Side-chain substitutions in an antibody Fv designed against a cyanobacterial VOC family protein

The target is a VOC family protein from Cyanophyceae, and the sequence used here may be a single domain of it.

Target sequence: MNSLNPHHVARSVSNLEETIQWYQEKLGFTATLRRELPQFSTRQAFLELNGFRIEVFERENSARTYPSPVNVPDDLLAQGYKHIAFAVNDIDAIATELKQRNVEIALEPVADEELGFTVCFIKDNSGNLIELVQELNTL

Starting Fv: VH: EVQLLESGGGLVRPGGSLRLSCAASEFTFSLATMVWVRQAPGKGLEWVSAILSSPGRTYYADSVKSRFTISRDNSKNTLYLQMNSLRAEDTAVYYCARQKIYLSFRIDLWGRGTLVTVSS VL: QSVLTQPPSVSAAPGQKVAVSCSGSSSSSGSLLVSWYQQLPGTAPKLLIYDNNIRASGIPDRFSGSKSGTSATLGITGLQTGDEADYYCGTYDNSKYSFVFGGGTRLTVL

The two are predicted to dock like this:
Amino acid sequence: MNSLNPHHVARSVSNLEETIQWYQEKLGFTATLRRELPQFSTRQAFLELNGFRIEVFERENSARTYPSPVNVPDDLLAQGYKHIAFAVNDIDAIATELKQRNVEIALEPVADEELGFTVCFIKDNSGNLIELVQELNTL
Amino acid sequence: EVQLLESGGGLVRPGGSLRLSCAASEFTFSLATMVWVRQAPGKGLEWVSAILSSPGRTYYADSVKSRFTISRDNSKNTLYLQMNSLRAEDTAVYYCARQKIYLSFRIDLWGRGTLVTVSS
Amino acid sequence: QSVLTQPPSVSAAPGQKVAVSCSGSSSSSGSLLVSWYQQLPGTAPKLLIYDNNIRASGIPDRFSGSKSGTSATLGITGLQTGDEADYYCGTYDNSKYSFVFGGGTRLTVL
């Protein structure tokens, strides 16, 4: 399967424009496509940052059917797709910047030597977890 | 073998101050989340304070907030608890401990404790 | 105020089994995952069980944990006199980065 290349992950949201704005303002994404799909009662966008793509749908009458995760260990009790992650070079600096931008921090930066990472979790405008990860001692 | 060793307990009058220390060994202290847990005589365990591995991330029980300060010196592998404005209800054995909070929630390493007695 | 309620004591004879209950989950900010701690007389607590049912390293399999709804249970089979101790359940409160213990249960082995 060496011919497979990463393309995107998808999200269904309650408000497309609020989601685009949140990802642009808080995380520096760029909207690369906006499309109306009235035949499906749906609006669509792609968000991109450094080659990573998020496809976002707003569908009429959609609803959030599961509570926003409180923390990672409890969230792992429910099977399914969990969180997306971004590698960072200075997790403490980025966590501080995101707080100043009023991003909700679900887990402050914490190291785990056994796993080889420092991690931080934030929530997007829809309450989904996003991981920030810095590998230990990779310099 | 002893991986966490508390010291600095003793007898102090109400309103006084005391600084507890906890010497760590046999693990990478600078990467650990560290906590203080106390136990009043004949009573249960009470979480007091936590400090994450990242700088400036400290947390306190409401009962000690503003009076106690948790800190760490990673170069000395030492955890501290500065206790000010001590009250009789602060009388307890104070345990230094290590906590995991990323993929599971557990307090997996405990010191032997140091006794603090607040009495006139 | 305690979010976790434990019976103050339980007892059973050597070789029997016993269950220690821990009821009442924390608020909406608290974890559904429970850990268990053993405190032998005159000693520091020791981790027995975490994430409801995972034994810590070196803990024999006669100690077990389970959870159903808001009620967690520590089970001990083949009771030995050395199991006489206080047992605490605990859970994490994410909103405060704090840990909550139950009131503790004194196990007496006849």

The site includes a loop and helix running from V70 to L77, and a stretch from A106 to L115 that passes from loop through strand into helix, together with D92, V119 and L136. It mixes hydrophobic and acidic side chains. Target residues carry no prefix, while H: and L: mark the binder's heavy and light chains, each numbered sequentially.

All structures and outcomes here are computed, with each mutant judged by a prediction of its interface and none by experiment. Each is made from the current lead, initially the starting Fv, and compared with it. Substitutions are carried forward only when the mutant becomes the current lead.

What happens when L:L33V shortens a leucine in CDR-L1?

Result: The modelled interaction gets weaker. L:L33 rests against P73 and L77, whereas valine touches D74 instead. The backbone hydrogen bond from L:L32 to D74 also disappears, although L:N94 gains one to the backbone of A106. Leucine's extra reach probably matters for covering the hydrophobic part of this helix.

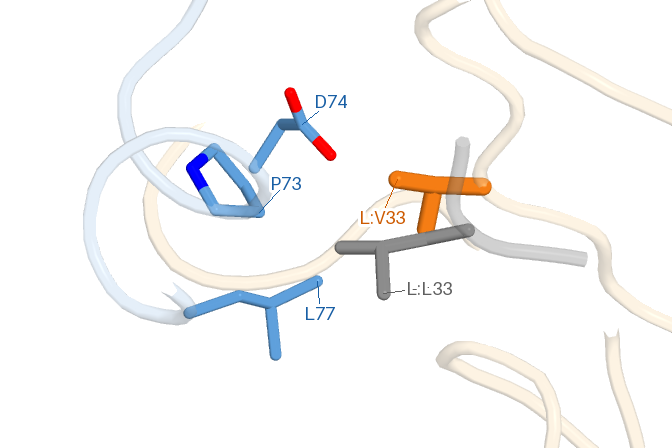
L:L33V beside target P73, D74 and L77, with the old side chain in gray, the new one in orange and target residues in blue. Here and below, any dashes link polar atoms that lie close in one sampled model; some don't hold up in repeat predictions, and the text doesn't count them.

How does H:S53G + H:I101L, changing CDR-H2 and CDR-H3 together, affect the interface?

Result: Predicted affinity is much lower. H:S53 hydrogen-bonds to the backbone of A111, and glycine keeps no steady contact. H:I101 lies against L107 and V110, but leucine, branched farther from the backbone, only grazes P73 and L107. Both changes loosen the hold on the target strand, so either could be responsible, and new contacts elsewhere with E113, D92 and D74 do not compensate.

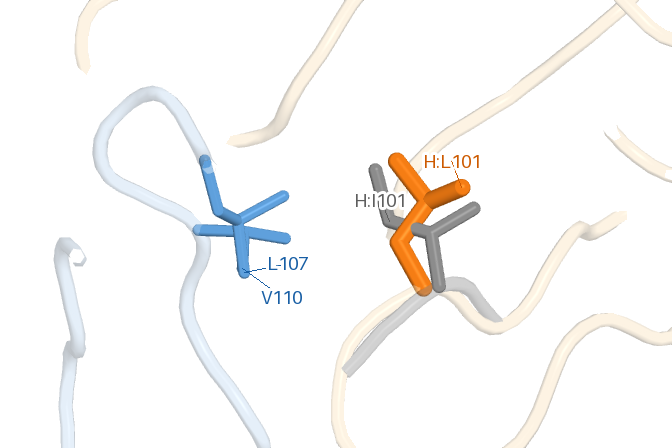
H:I101L with target L107 and V110.

What follows from L:L32F + L:N94S, in CDR-L1 and CDR-L3?

Result: The modelled interaction gets stronger, and this mutant becomes the current lead. L:F32 keeps the leucine's contact with D74, including the backbone hydrogen bond. L:N94 leans against V70 and N71, while the smaller serine forms a hydrogen bond with N71. That bond is a plausible source of the gain, but the effects of the two substitutions cannot be separated.

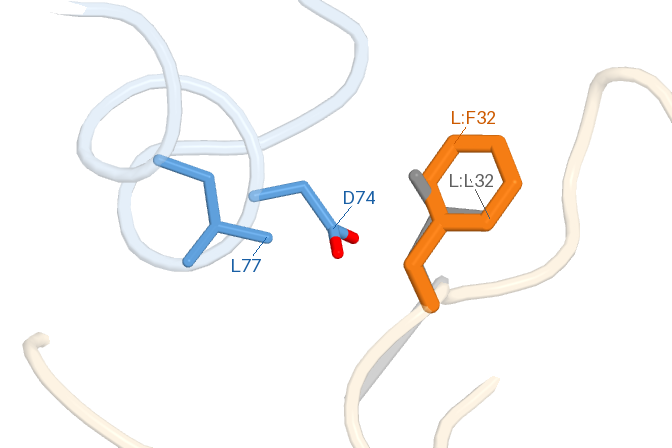
L:L32F with target D74 and L77.

How does the light chain respond to L:S31N + L:S94V?

Result: Predicted affinity falls sharply. L:S31 in CDR-L1 hydrogen-bonds to D74, as L:S94 does to N71. Asparagine and valine still touch those respective partners, but neither forms the bond. L:F32 also loses its backbone bond to D74, and L:L33 leaves L77. Small hydroxyl side chains seem to fit these polar partners better than a longer amide or a nonpolar branch.

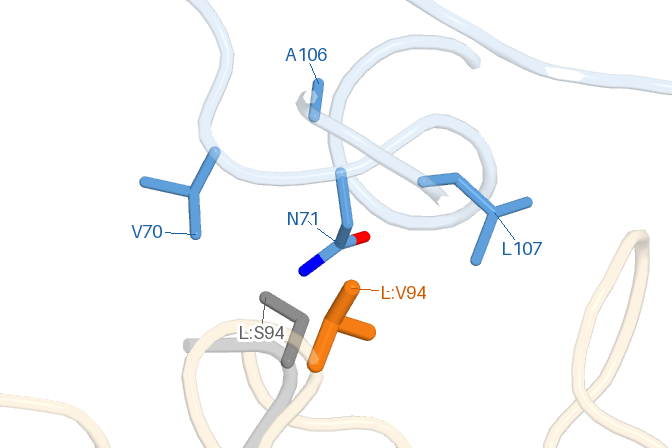
L:S94V with target V70, N71, A106 and L107.

What is the effect of H:S54D + H:K100R, in CDR-H2 and CDR-H3?

Result: The modelled interaction is far weaker. H:S54 hydrogen-bonds to D92 and the backbone of P109. Aspartate gives up those bonds and puts a negative charge beside D92, and neighbouring H:S53 loses its bond to A111. Arginine at H:100 forms a salt bridge with E114, where lysine only brushed D112. Repulsion at D92 is the likelier cause, though neither change is tested alone.

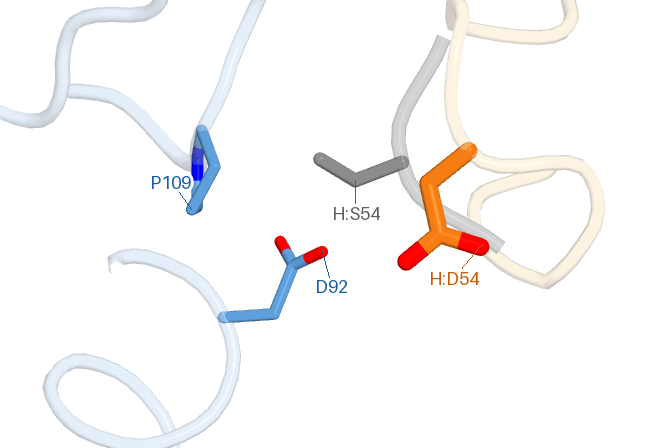
H:S54D with target D92 and P109.

What does L:Y97F, which removes a hydroxyl group from CDR-L3, do?

Result: Predicted affinity is lower. The tyrosine lies against E108 and hydrogen-bonds to its backbone. Phenylalanine cannot make that bond and contacts A106 instead, while H:L52 picks up contact with E108. The hydroxyl appears to anchor the ring at this point on the target loop.

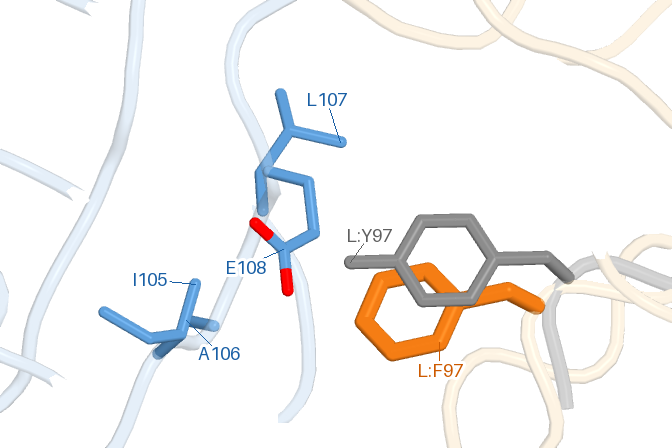
L:Y97F with target I105, A106, L107 and E108.

How does H:T28R, adding a positive charge to CDR-H1, compare?

Result: The modelled interaction is essentially unchanged, and the current lead keeps its threonine. H:T28 touches E113 and hydrogen-bonds to it, and arginine keeps the contact with a salt bridge in place of that bond. One polar interaction replaces another, perhaps with no net gain because charged groups pay a price for leaving water.

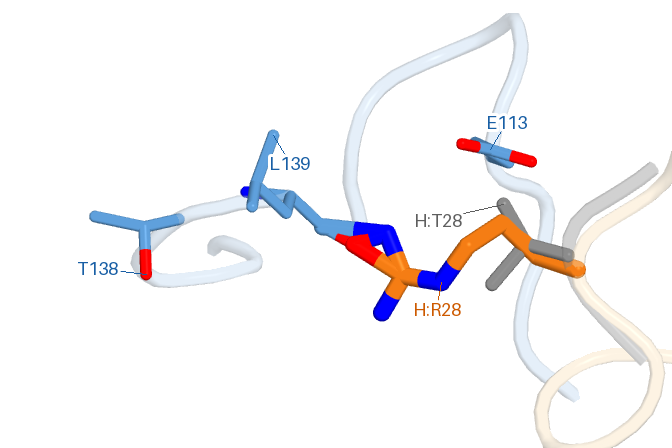
H:T28R with target E113, T138 and L139.

What happens with H:F105W + L:S31N, which enlarges residues in CDR-H3 and CDR-L1?

Result: Predicted affinity drops a long way. Tryptophan keeps the phenylalanine's contacts with N71 and P73 and extends to D74. L:N31 loses the serine's hydrogen bond and only skims D74 and L77, and the L:F32 backbone bond to D74 goes too. The same bonds disappear in the earlier L:S31N mutant, which casts suspicion on asparagine without clearing the larger ring.

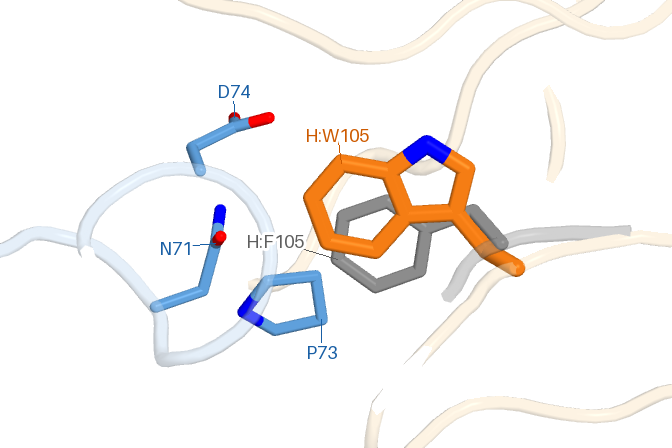
H:F105W with target N71, P73 and D74.

What comes of H:Y102I, exchanging an aromatic residue for an aliphatic one in CDR-H3?

Result: Predicted affinity is higher, making this the current lead. Tyrosine spreads across D112, L115, V119 and F121, while isoleucine settles against the hydrophobic V110, L115 and V119. Salt bridges appear between H:K100 and D112 and between H:R106 and E114, and L:L33 gains contact with D74. The compact side chain may both suit the nonpolar patch and leave D112 accessible to lysine.

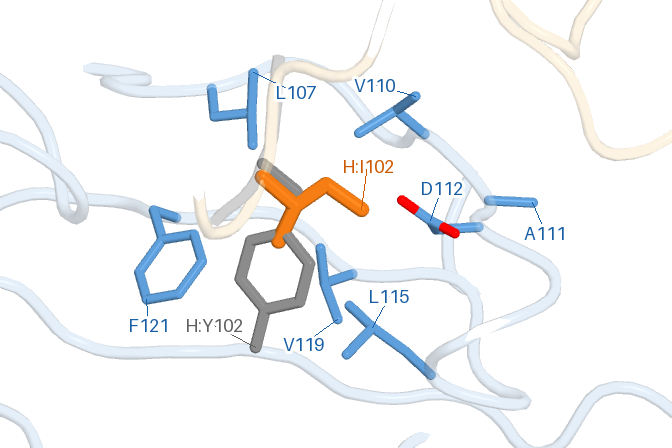
H:Y102I with target L107, V110, A111, D112, L115, V119 and F121.

How does H:K100S + L:Y97N fare, with smaller polar residues in both CDR3 loops?

Result: The modelled interaction weakens greatly. In the current lead, H:K100 forms salt bridges with D112 and E114, and L:Y97 covers L107 and E108 while bonding to the E108 backbone. Neither replacement holds a steady target contact, presumably because both are too short and serine lacks the charge. The H:R106 bridge to E114 is lost as well, and added contacts by H:I101 and L:F32 do not make up the difference.

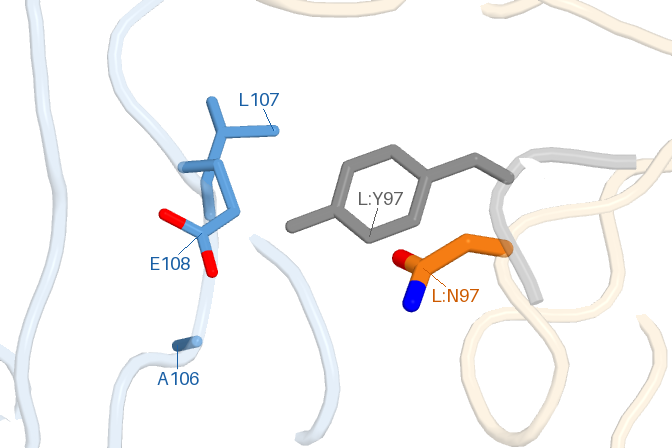
L:Y97N with target A106, L107 and E108.

What does H:L52T + H:F105M do in CDR-H2 and CDR-H3?

Result: Predicted affinity is far lower. H:L52 has only glancing contact with E108 and P109, threonine touches V110, and methionine keeps the phenylalanine's partners, N71 and P73. These direct contacts do not explain the drop. The losses lie elsewhere, with H:L31 leaving A111, L:F32 losing its backbone bond to D74, and L:S94 sitting less closely against N71. The substituted residues may help position neighbouring loops.

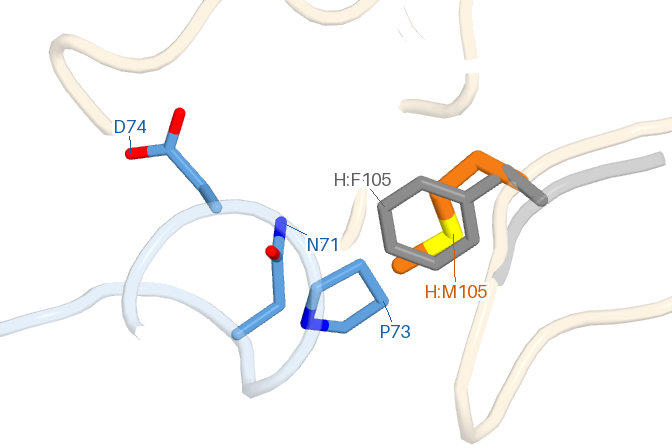
H:F105M with target N71, P73 and D74.

What is the outcome of H:I102R + L:S31N?

Result: The modelled interaction becomes much weaker. Arginine forms a salt bridge with D112 and still touches V119, but gives up the isoleucine's contacts with V110 and L115. H:K100 loses its own bridge to D112, so the charge pair merely changes hands. L:N31 again fails to hydrogen-bond to D74, while H:T28 loses its bond to E113 and H:L31 trades L136 for G116. With L:S31N present, the arginine's share of the loss is uncertain.

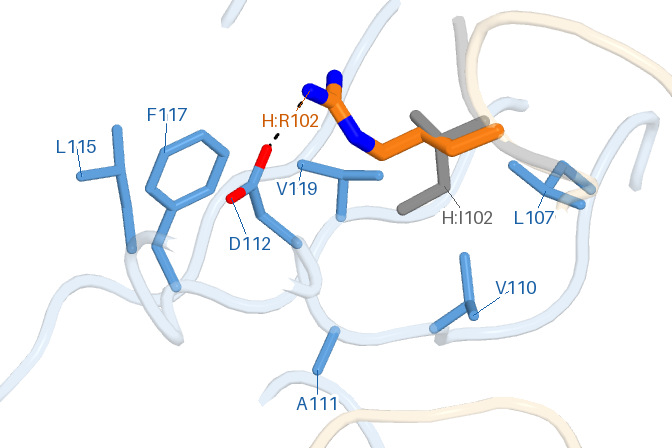
H:I102R with target L107, V110, A111, D112, L115, F117 and V119.

How does H:L31M + H:R57L, in CDR-H1 and CDR-H2, affect the complex?

Result: Predicted affinity stays about the same, so the current lead is retained. Methionine meets A111, E113 and L136 just as leucine does. H:R57 forms salt bridges with D92 and E108 and touches P109, whereas H:L57 keeps only a contact with E108. Those bridges apparently contribute little, unless methionine offsets their loss.

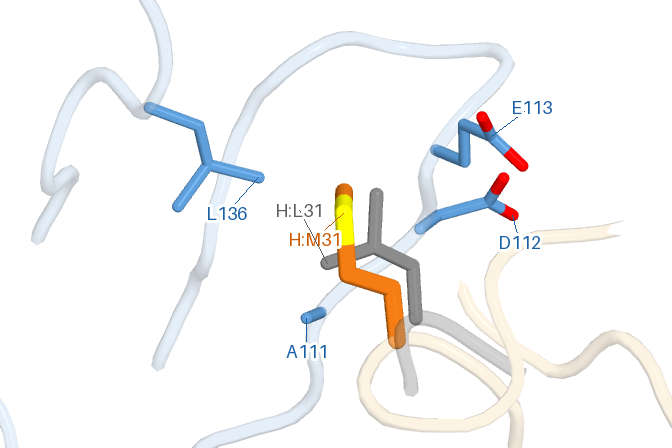
H:L31M with target A111, D112, E113 and L136.

What happens when H:I102W places an indole ring in CDR-H3?

Result: The modelled interaction gets weaker. Tryptophan reaches V72, D112, V119 and F121 and hydrogen-bonds to D112, but leaves V110 and L115. The H:K100 bridge to D112, the H:S53 bond to A111 and the H:L103 contact with L115 all disappear. Like tyrosine and arginine, it engages D112 itself, apparently at the lysine's expense.

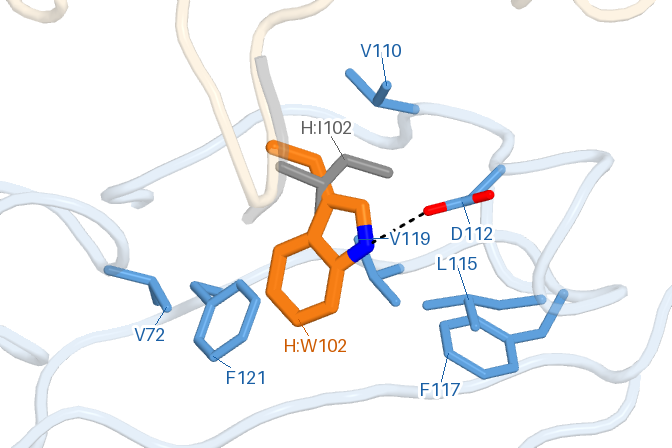
H:I102W with target V72, V110, D112, L115, F117, V119 and F121.

What does H:L52V do on its own in CDR-H2?

Result: Predicted affinity goes down. Leucine grazes E108 and P109, and valine grazes P109 and V110, so direct contacts explain little. As in the mutant containing H:L52T, H:L31 loses contact with A111. A shorter, beta-branched residue here may support the surrounding loops less well.

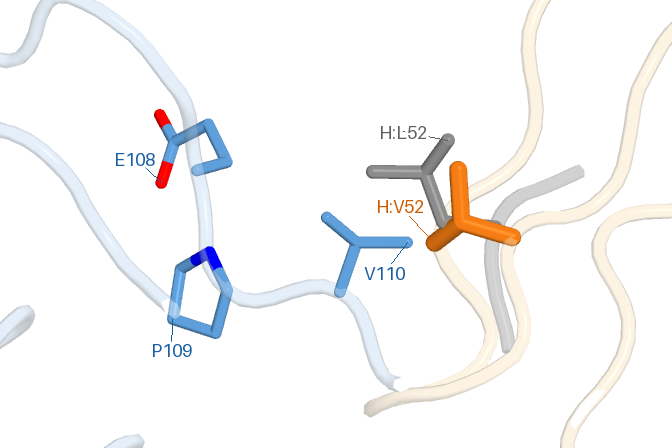
H:L52V with target E108, P109 and V110.

How does H:S104F + L:S94N, changing CDR-H3 and restoring the starting residue at L:94, perform?

Result: The modelled interaction is considerably weaker. Phenylalanine, like serine, hardly reaches P73. L:N94 still touches N71 but exchanges the serine's hydrogen bond to it for one to the A106 backbone. L:F32 loses its backbone bond to D74, and L:L33 leaves L77. The added bulk may disturb the light chain's fit, although the reversion could also contribute.

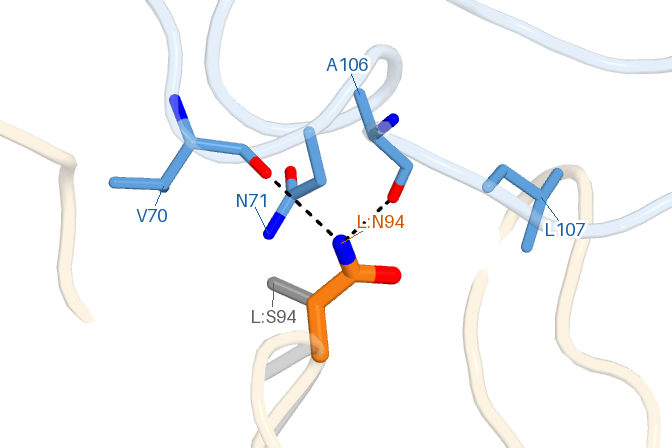
L:S94N with target V70, N71, A106 and L107.

The best design overall carries L:L32F + L:N94S + H:Y102I. Its predicted affinity is higher than that of the starting Fv, and its interface is modelled with confidence.

Final Fv: VH: EVQLLESGGGLVRPGGSLRLSCAASEFTFSLATMVWVRQAPGKGLEWVSAILSSPGRTYYADSVKSRFTISRDNSKNTLYLQMNSLRAEDTAVYYCARQKIILSFRIDLWGRGTLVTVSS VL: QSVLTQPPSVSAAPGQKVAVSCSGSSSSSGSFLVSWYQQLPGTAPKLLIYDNNIRASGIPDRFSGSKSGTSATLGITGLQTGDEADYYCGTYDSSKYSFVFGGGTRLTVL

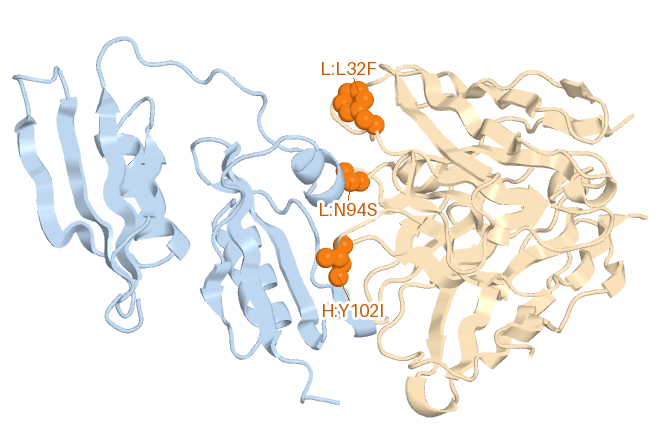
The whole final complex, with the target in pale blue, the binder in pale orange and side chains that differ from the start as orange spheres.

Against this target, the predictions favor a compact hydrophobic residue at H:102, with isoleucine covering V110, L115 and V119 alongside H:I101 and H:L103. Around that patch, the positive side chains of H:K100 and H:R106 pair with D112 and E114. Backbone groups on the target provide further anchors, A111 for H:S53 and E108 for the hydroxyl of L:Y97.

Along N71 to L77, the favored designs use small hydrogen-bonding serines at L:31 and L:94, leucine at L:33 and phenylalanine at H:105. They also keep the L:32 backbone bond to D74, which many mutants with lower predicted affinity lose. H:28 accepts threonine or arginine, and H:31 and H:57 tolerate the joint change tried.

The predictions argue against aromatic bulk at H:102, shortening L:L33 or H:L52, and removing the L:Y97 hydroxyl. On evidence from paired substitutions only, they also disfavor asparagine at L:31, arginine at H:102 and an acidic side chain at H:54 facing D92. A new salt bridge or a wider footprint is not enough by itself to raise predicted affinity, especially when it displaces a neighbour's contact.